Nanobody variants against a MoaD/ThiS family protein

The target was a MoaD/ThiS family protein from Nevskia: MSYIGTMRITVECYGASQRWCGAELVSLDLGETATVADALGRLAERYPELALRRDTVAVAIGDEIVASGRTLAEDERIALIPPVSGG

The starting nanobody, numbered sequentially along its chain, was: EVQLLESGGGEVQPGGSLRLSCAASGFTFSSSAMSWYRQAPGKQREWVSTILSGFNALYAESVKGRFTISRDNAKNTLYLQMSSLRAEDTAVYYCAKLLIRDGVIRRTNVDYWGQGTLVTVKP

This is the structural model for those sequences.
């Protein structure tokens, strides 16, 4: 018998991603070894607007802009940062 | 050689606006991550805003809603549009090119600094 746990993370939706997700904060339950890519995949399954634009979204944890392969931990808060038009 | 040349600083009344520019050369600007920092007299230099090569923008809480970072990759120029300026925004503002290490960008990981441009918000 193997134990397969889940972990919960919080996704902060910035800018246009608030509209795509219909919320400022979204909770996700993921596998214990899930990565940023896995989180984005789960969000894309839930939110079609995000699915169309997932490749343009940067993800931040604290002061770090993280790559898609970065492993997530329980209770981490990740920020979705879509592109903006500049001035 | 890398050069970052800021301009657009000056004196402004509270509630006023300024646009800062940073002319960049000596590197592939369009693939870079760029930041603005500021340093008030007697204080440590602090992060203001970052814009990624994909135009994703982040802001310090103290400037959200008042400052807008942007970039023009055709002109190799970084901008900071400042509005609703307050006395506490008085500082020398620095353009910065961030270091990308192992595919990771940290806003605290500056590769090159500009020389700065002074913004004074009169009381």
């Amino acid at each position: 018998m193997s134990y397969i746990g889940t972990m919960r993370i919080t996704v902060e939706c910035y800018g246009a991603s608030q509209r795509w997700c219909g919320a400022e904060l979204v909770s996700l339950d993921l596998g214990e070894t899930a990565t940023v890519a896995d989180a984005l995949g789960r969000l894309a399954e839930r939110y079609p607007e995000l699915a169309l634009r997932r490749d343009t979204v940067a993800v931040a944890i604290g002061d770090e802009i993280v790559a898609s392969g970065r492993t997530l931990a329980e209770d981490e808060r990740i920020a979705l940062i879509p592109p903006v038009s500049g001035g | 050689e890398v050069q970052l040349l800021e301009s657009g600083g000056g004196e402004v009344q509270p509630g006023g606006s300024l646009r800062l520019s940073c002319a960049a050369s000596g590197f592939t600007f369009s693939s870079s991550a760029m930041s603005w920092y500021r340093q008030a007299p007697g204080k440590q230099r602090e992060w203001v805003s970052t814009i990624l090569s994909g135009f994703n923008a982040l802001y310090a809480e103290s400037v959200k809603g008042r400052f807008t970072i942007s970039r023009d990759n055709a002109k190799n120029t970084l901008y900071l549009q400042m509005s609703s300026l307050r006395a506490e925004d008085t500082a020398v503002y620095y353009c910065a090119k961030l270091l990308i290490r192992d595919g990771v960008i940290r806003r605290t990981n500056v590769d090159y600094w500009g020389q700065g441009t002074l913004v004074t918000v009169k009381p």

Every structure and binding outcome described here came from prediction, and none from measurement.

Design 1. With G54N+L58Y, the nanobody was predicted to bind far worse than the start. Both swaps lay in its CDR2 loop, where Gly54 had only grazed target Pro83 and Leu58 had rested against target Ile81. The variant could not be placed on the target with confidence. Tyrosine may have been too bulky for that hydrophobic contact, or the loop may have needed glycine, but the pair could not distinguish these explanations.

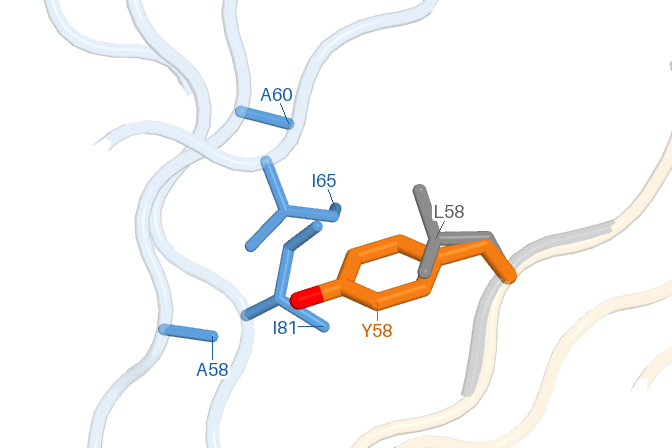
L58Y laid onto the earlier design's pose near target Ala58, Ala60, Ile65 and Ile81, with the old side chain gray, the new one orange and target residues blue. In every panel, a dashed line is a polar contact in that particular model; the description keeps to bonds found in a majority of the models.

Design 2. F55G+V104I, also made from the start, lowered predicted affinity. In CDR2, Phe55 had formed a backbone-to-backbone hydrogen bond with target Val84, while Val104 in CDR3 had leaned on target Glu64. No reliable pose emerged to show what became of either contact, so the start remained the best design so far.

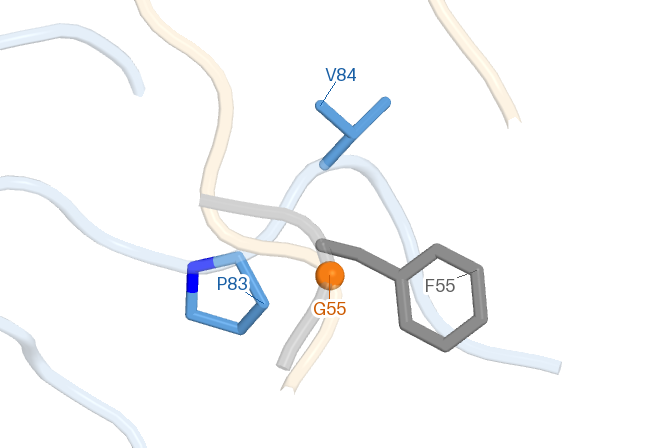
F55G beside target Pro83 and Val84.

Design 3. V104I+R107L was predicted to strengthen binding, and both CDR3 swaps were carried forward. Ile104 lay against target Glu64 as valine had. Leu107 kept both the backbone hydrogen bond and the packing that arginine had made with target Asp63. An arginine beside an aspartate can look valuable, but this one had formed no salt bridge, and its charge was apparently dispensable. The unchanged contacts did not explain the gain or assign it to either swap.

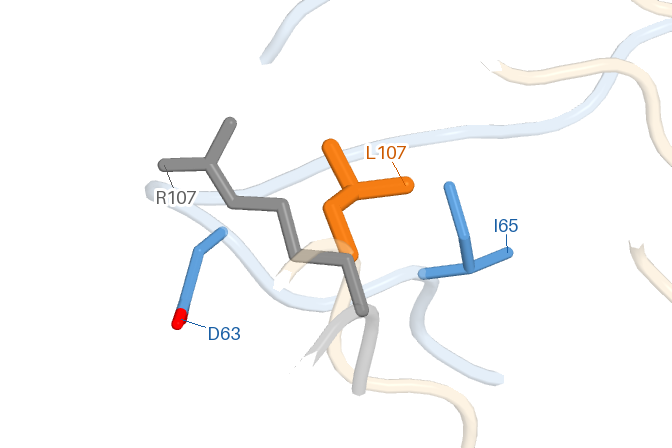
R107L with target Asp63 and Ile65.

Design 4. Predicted affinity fell sharply when F55G+T108E was added to design 3. Binder Phe55 had supplied the backbone bond to target Val84, and Thr108 in CDR3 had just brushed target Asp63. The new complex was too uncertain to interpret. A glutamate near that aspartate could have been repelled, although the simultaneous loss of the phenylalanine left its share of the harm unknown.

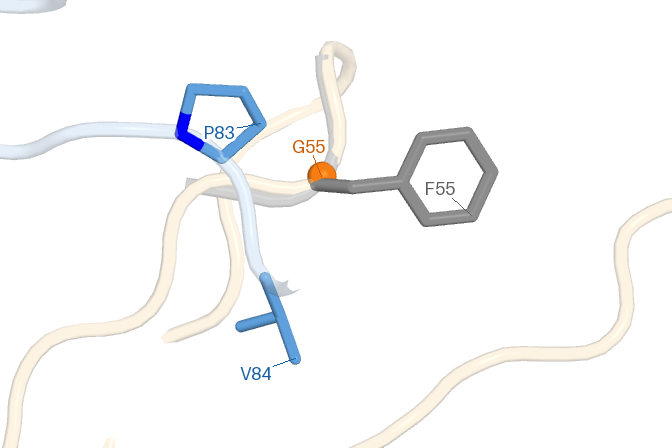
F55G overlaid on the earlier design's pose, near target Pro83 and Val84.

Design 5. L52Y+I104H made a much poorer predicted binder than design 3. Leu52 in CDR2 had packed against target Ile65, and binder Ile104 against target Glu64, but the variant had no dependable pose. Both swaps replaced an aliphatic side chain with a more polar ring. Leucine against isoleucine is a natural hydrophobic pairing that tyrosine may have disrupted, though the histidine could also have been responsible.

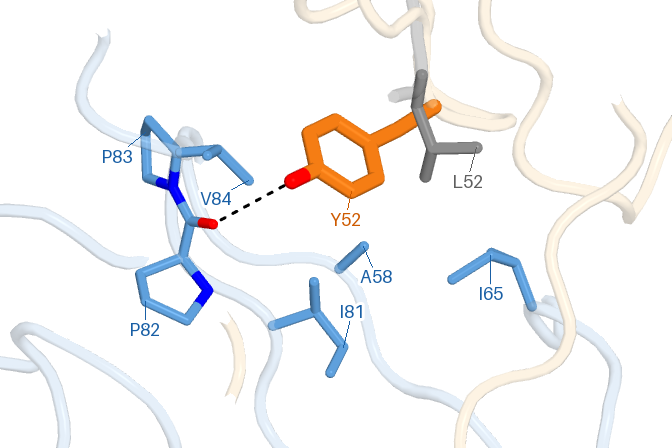
L52Y among target Ala58, Ile65 and Ile81 through Val84.

Design 6. I104V+T108S was predicted to bind better than design 3 and became the best design so far. Binder position 104 returned to valine and still met target Glu64, while Ser108 touched target Asp63 as lightly as threonine had. Each swap trimmed a carbon from CDR3 without changing partners, so the contacts offered no clear reason for the gain. The design now differed from the start by R107L+T108S.

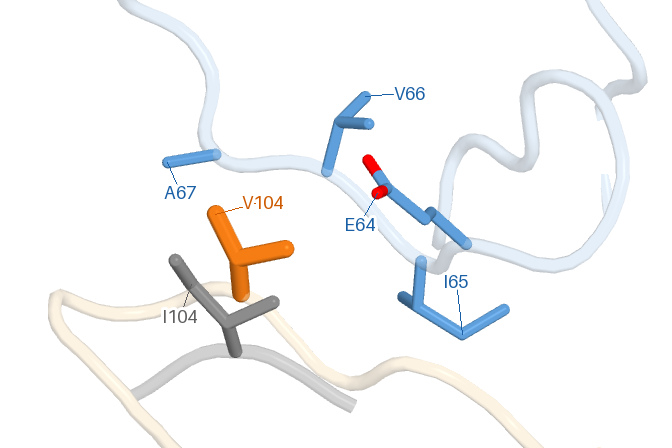
I104V alongside target Glu64, Ile65, Val66 and Ala67.

Design 7. N56G+I100E was predicted to weaken binding greatly relative to design 6. Asn56 in CDR2 had hydrogen-bonded to the backbone of target Thr56 and Ile81 while nestling against target Ala58, Ile81 and Pro82. Ile100 in CDR3 had made no consistent target contact. The variant's placement was uncertain. Losing the asparagine side chain seemed the likelier cause, since glycine has nothing to replace it with, but a new charge at position 100 might also have disturbed CDR3.

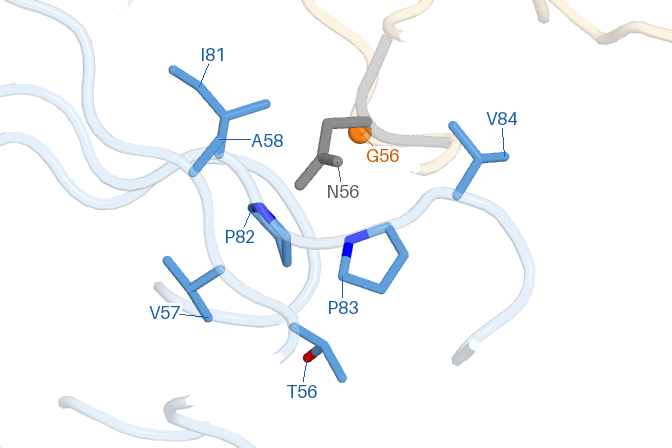
N56G with target Thr56 through Ala58 and Ile81 through Val84.

Design 8. F55G alone gave a poorer predicted binder than design 6. Binder Gly55 retained the hydrogen bond to target Val84, which needed only main-chain atoms, and neighboring Asn56 gained contact with target Pro83. The phenylalanine therefore seemed to contribute something beyond that bond. One possibility was that it restrained the loop, since a more flexible backbone pays a greater cost to settle into one bound shape.

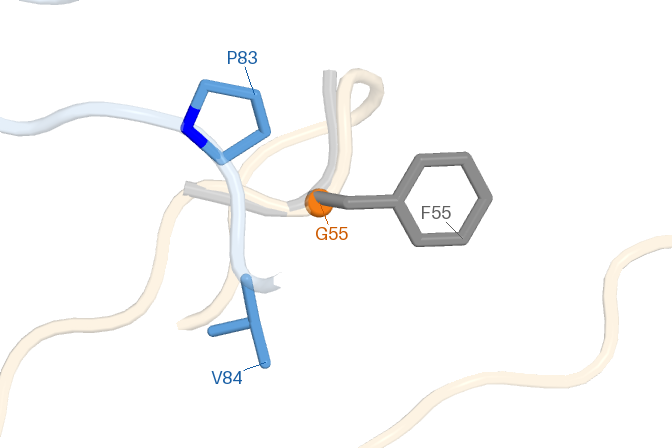
The F55G swap next to target Pro83 and Val84.

Design 9. With V104L+I105M, predicted affinity fell below that of design 6. In CDR3, Leu104 only skimmed target Glu64, where valine had packed against it. Met105 preserved isoleucine's backbone bond and packing with target Ile65, and binder Ala57 gained packing against target Val84. Both swaps removed beta-branched side chains, which favor an extended backbone, so a less suitable loop shape or the looser contact at position 104 may have contributed.

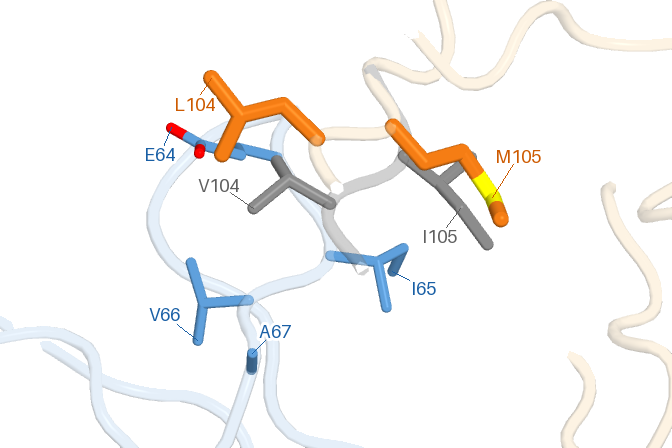
V104L+I105M beside target Glu64, Ile65, Val66 and Ala67.

Design 10. L52D+G54Q was predicted to bind far worse than design 6. Binder Leu52 had covered target Ile65, and Gly54 had lightly touched target Pro83. No trustworthy pose was obtained afterward. Aspartate is costly to strip of water against a hydrophobic side chain, which offered one explanation. However, as in design 1, the loop had also lost its glycine.

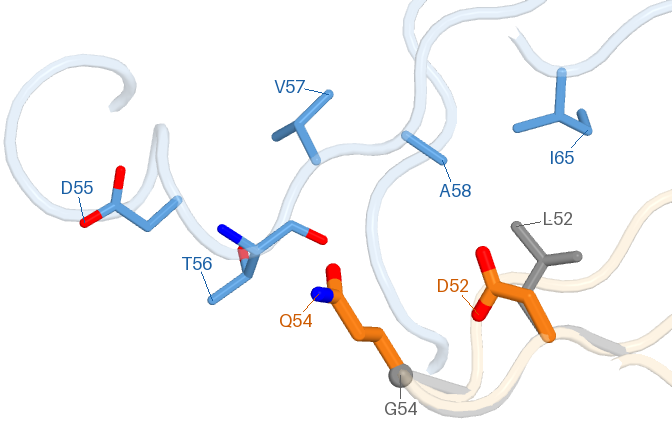
L52D+G54Q superimposed on the earlier design's pose, with target Asp55 through Ala58 and Ile65.

Design 11. The single swap G103V caused a steep fall in predicted affinity from design 6. Gly103 in CDR3 had made only glancing contact with target Ile65, and the valine variant had no convincing placement. Adding a hydrophobic group near a hydrophobic residue was thus no guarantee of a gain. The loop may have required a backbone conformation that valine adopts poorly, or there may have been no room for a side chain.

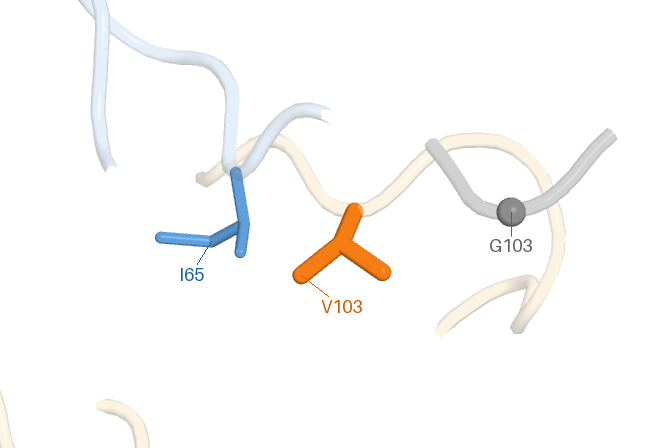
G103V laid onto the earlier design's pose, near target Ile65.

Design 12. N56I produced a far poorer predicted binder than design 6. Binder Asn56 had combined packing with hydrogen bonds to the backbone of target Thr56 and Ile81, whereas the isoleucine variant could not be positioned reliably. Isoleucine is roughly similar in size, but its side chain cannot form hydrogen bonds. This swap isolated position 56, as design 7 had not, and suggested that the polar amide mattered there.

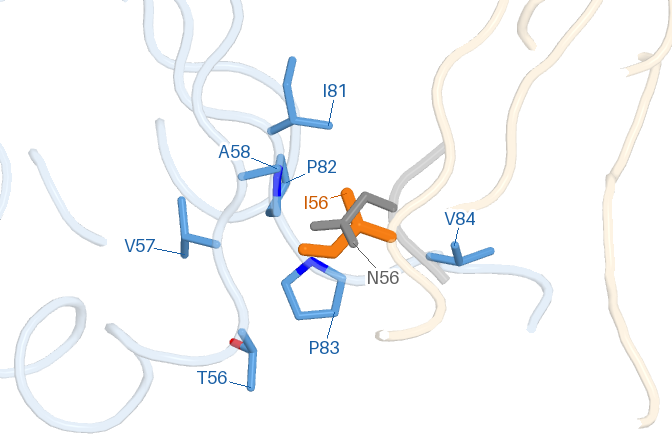
N56I among target Thr56 through Ala58 and Ile81 through Val84.

Design 13. G54F+I105Y was predicted to weaken binding severely compared with design 6. Binder Gly54 had sat at the edge of target Pro83, and Ile105 had held target Ile65 through both a backbone bond and packing. The new contacts were unknown because the pose was unreliable. Each loop had received a large aromatic ring, and either could have been difficult to accommodate.

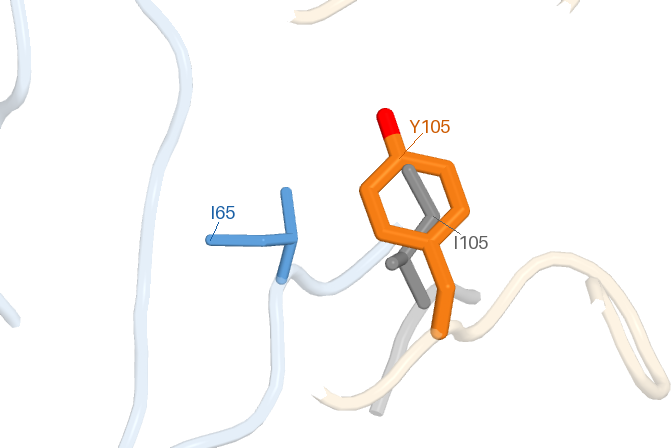
I105Y beside target Ile65.

Design 14. G54F by itself was also predicted to bind much worse than design 6. This time there was an interpretable pose, in which binder Phe54 grazed target Pro83 just as glycine had. The contacts did not account for the loss, but this swap alone was enough to cause it. A plausible reading was that CDR2 depended on the backbone angles that glycine permits.

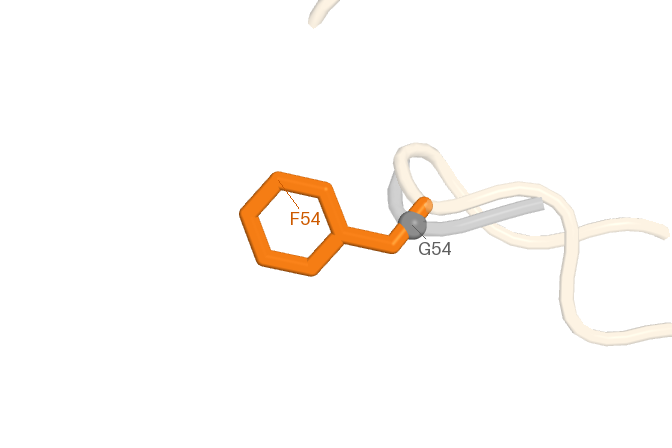
G54F, with no target residue close enough to be drawn.

Design 15. With A57I, predicted affinity rose above that of design 6, making this the best design so far. Ala57 in CDR2 had only brushed target Ile81, Pro82 and Val84, whereas isoleucine packed against Val84. Binder Asn56 lost its packing with target Pro82 in the process. The larger side chain probably made a fuller hydrophobic contact that outweighed this loss.

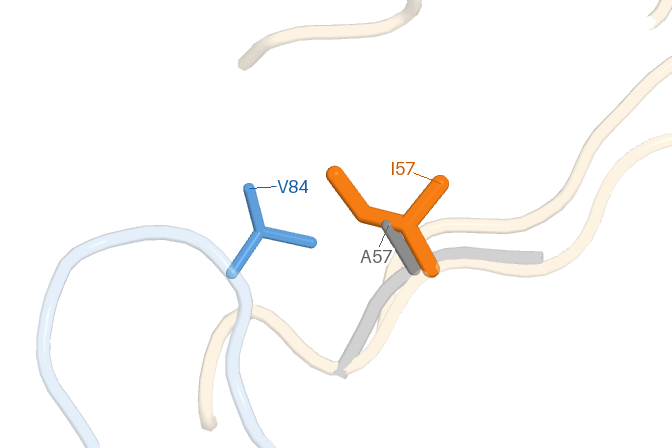
A57I next to target Val84.

Design 16. Adding G54V+L58Y to design 15 made it a much poorer predicted binder. Binder Leu58 had by now been touching both Ile65 and Ile81 of the target, and Gly54 had remained in marginal contact with target Pro83. As in design 1, no credible pose resulted. Valine may have strained the loop and tyrosine may have crowded the hydrophobic patch, but with glycine again replaced, the effect of L58Y stayed unresolved.

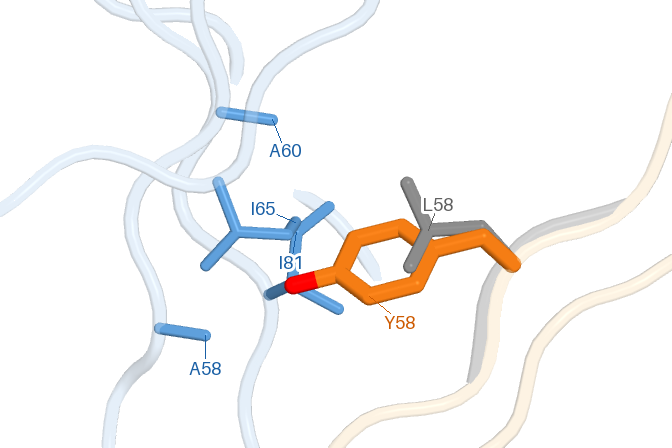
L58Y overlaid on the earlier design's pose, with target Ala58, Ala60, Ile65 and Ile81.

Design 17. I105Y+L107I was predicted to bind far worse than design 15. Binder Tyr105 and Ile107 kept the backbone bonds and packing with target Ile65 and Asp63, respectively, and Ser108 even gained a hydrogen bond to Asp63. However, binder Leu58 lost its contact with target Ile65. The tyrosine may have upset the packing that the two loops shared there, though the swap at position 107 could not be excluded. An extra hydrogen bond had not ensured a better prediction.

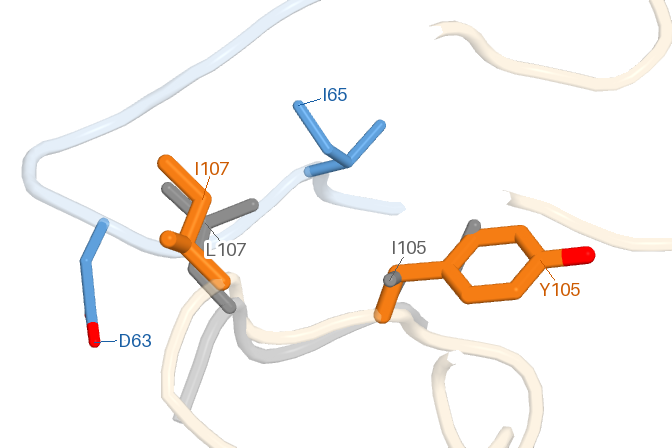
I105Y+L107I with target Asp63 and Ile65.

Design 18. G54L sharply lowered predicted affinity relative to design 15. Binder Gly54 had scarcely reached target Pro83, yet the leucine variant yielded no reliable complex. Together with G54F, this showed that both an aliphatic and an aromatic replacement were poorly tolerated in the predictions, supporting a role for glycine in shaping the loop.

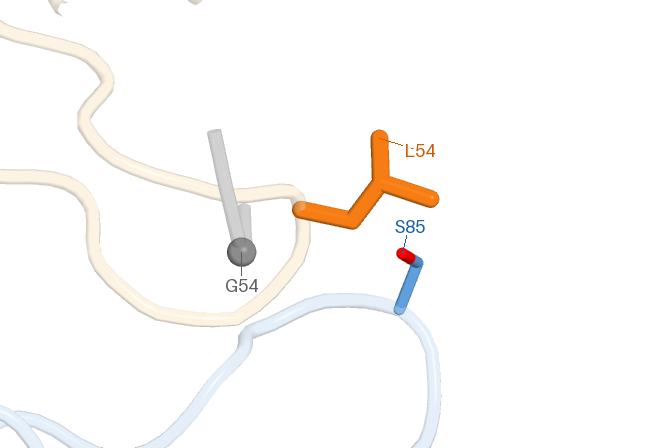
G54L superimposed on the earlier design's pose, near target Ser85.

Design 15 was the best overall. It carried A57I+R107L+T108S, had a confidently modelled interface and was predicted to bind far better than the start.

Its sequence was: EVQLLESGGGEVQPGGSLRLSCAASGFTFSSSAMSWYRQAPGKQREWVSTILSGFNILYAESVKGRFTISRDNAKNTLYLQMSSLRAEDTAVYYCAKLLIRDGVIRLSNVDYWGQGTLVTVKP

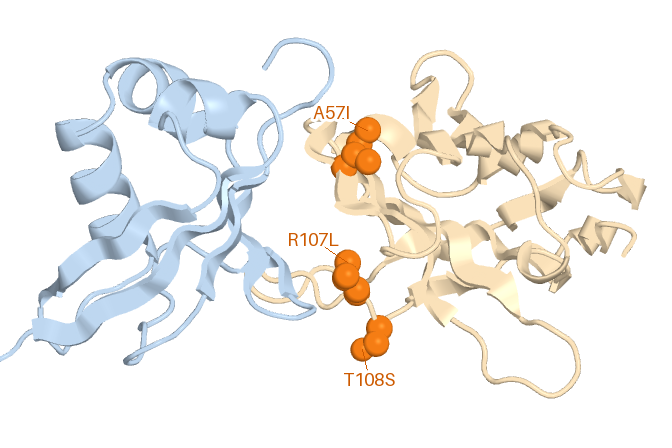
The whole final complex, with the target pale blue, the binder pale orange and the side chains that differ from the start as orange spheres.

The predictions favored a binder that hydrogen-bonded to this target's backbone and covered the nearby hydrophobic residues with aliphatic side chains. In CDR2, that meant Leu52 against target Ile65, Leu58 against target Ile65 and Ile81, and Ile57 against target Val84. A57I was the only gain traced to a single swap. Binder Asn56 supplied the amide for the backbone of target Thr56 and Ile81, and phenylalanine was preferred to glycine at position 55, whose main chain bonded to target Val84.

In CDR3, the favored design paired the backbones of Ile105 and Leu107 with target Ile65 and Asp63, while Arg106 between them formed a salt bridge with target Glu64. Binder position 107 did not need a positive charge, and compact Val104 and Ser108 suited the flanks, although these preferences came from paired swaps.

The clearest things to avoid were bulky replacements for binder Gly54 or Gly103 and loss of the Asn56 amide. Tyrosine at binder positions 52, 58 or 105 and acidic residues at 52, 100 or 108 appeared only in much poorer predicted binders, but always alongside another swap. The predictions favored keeping both loop glycines, however little of the target they touched.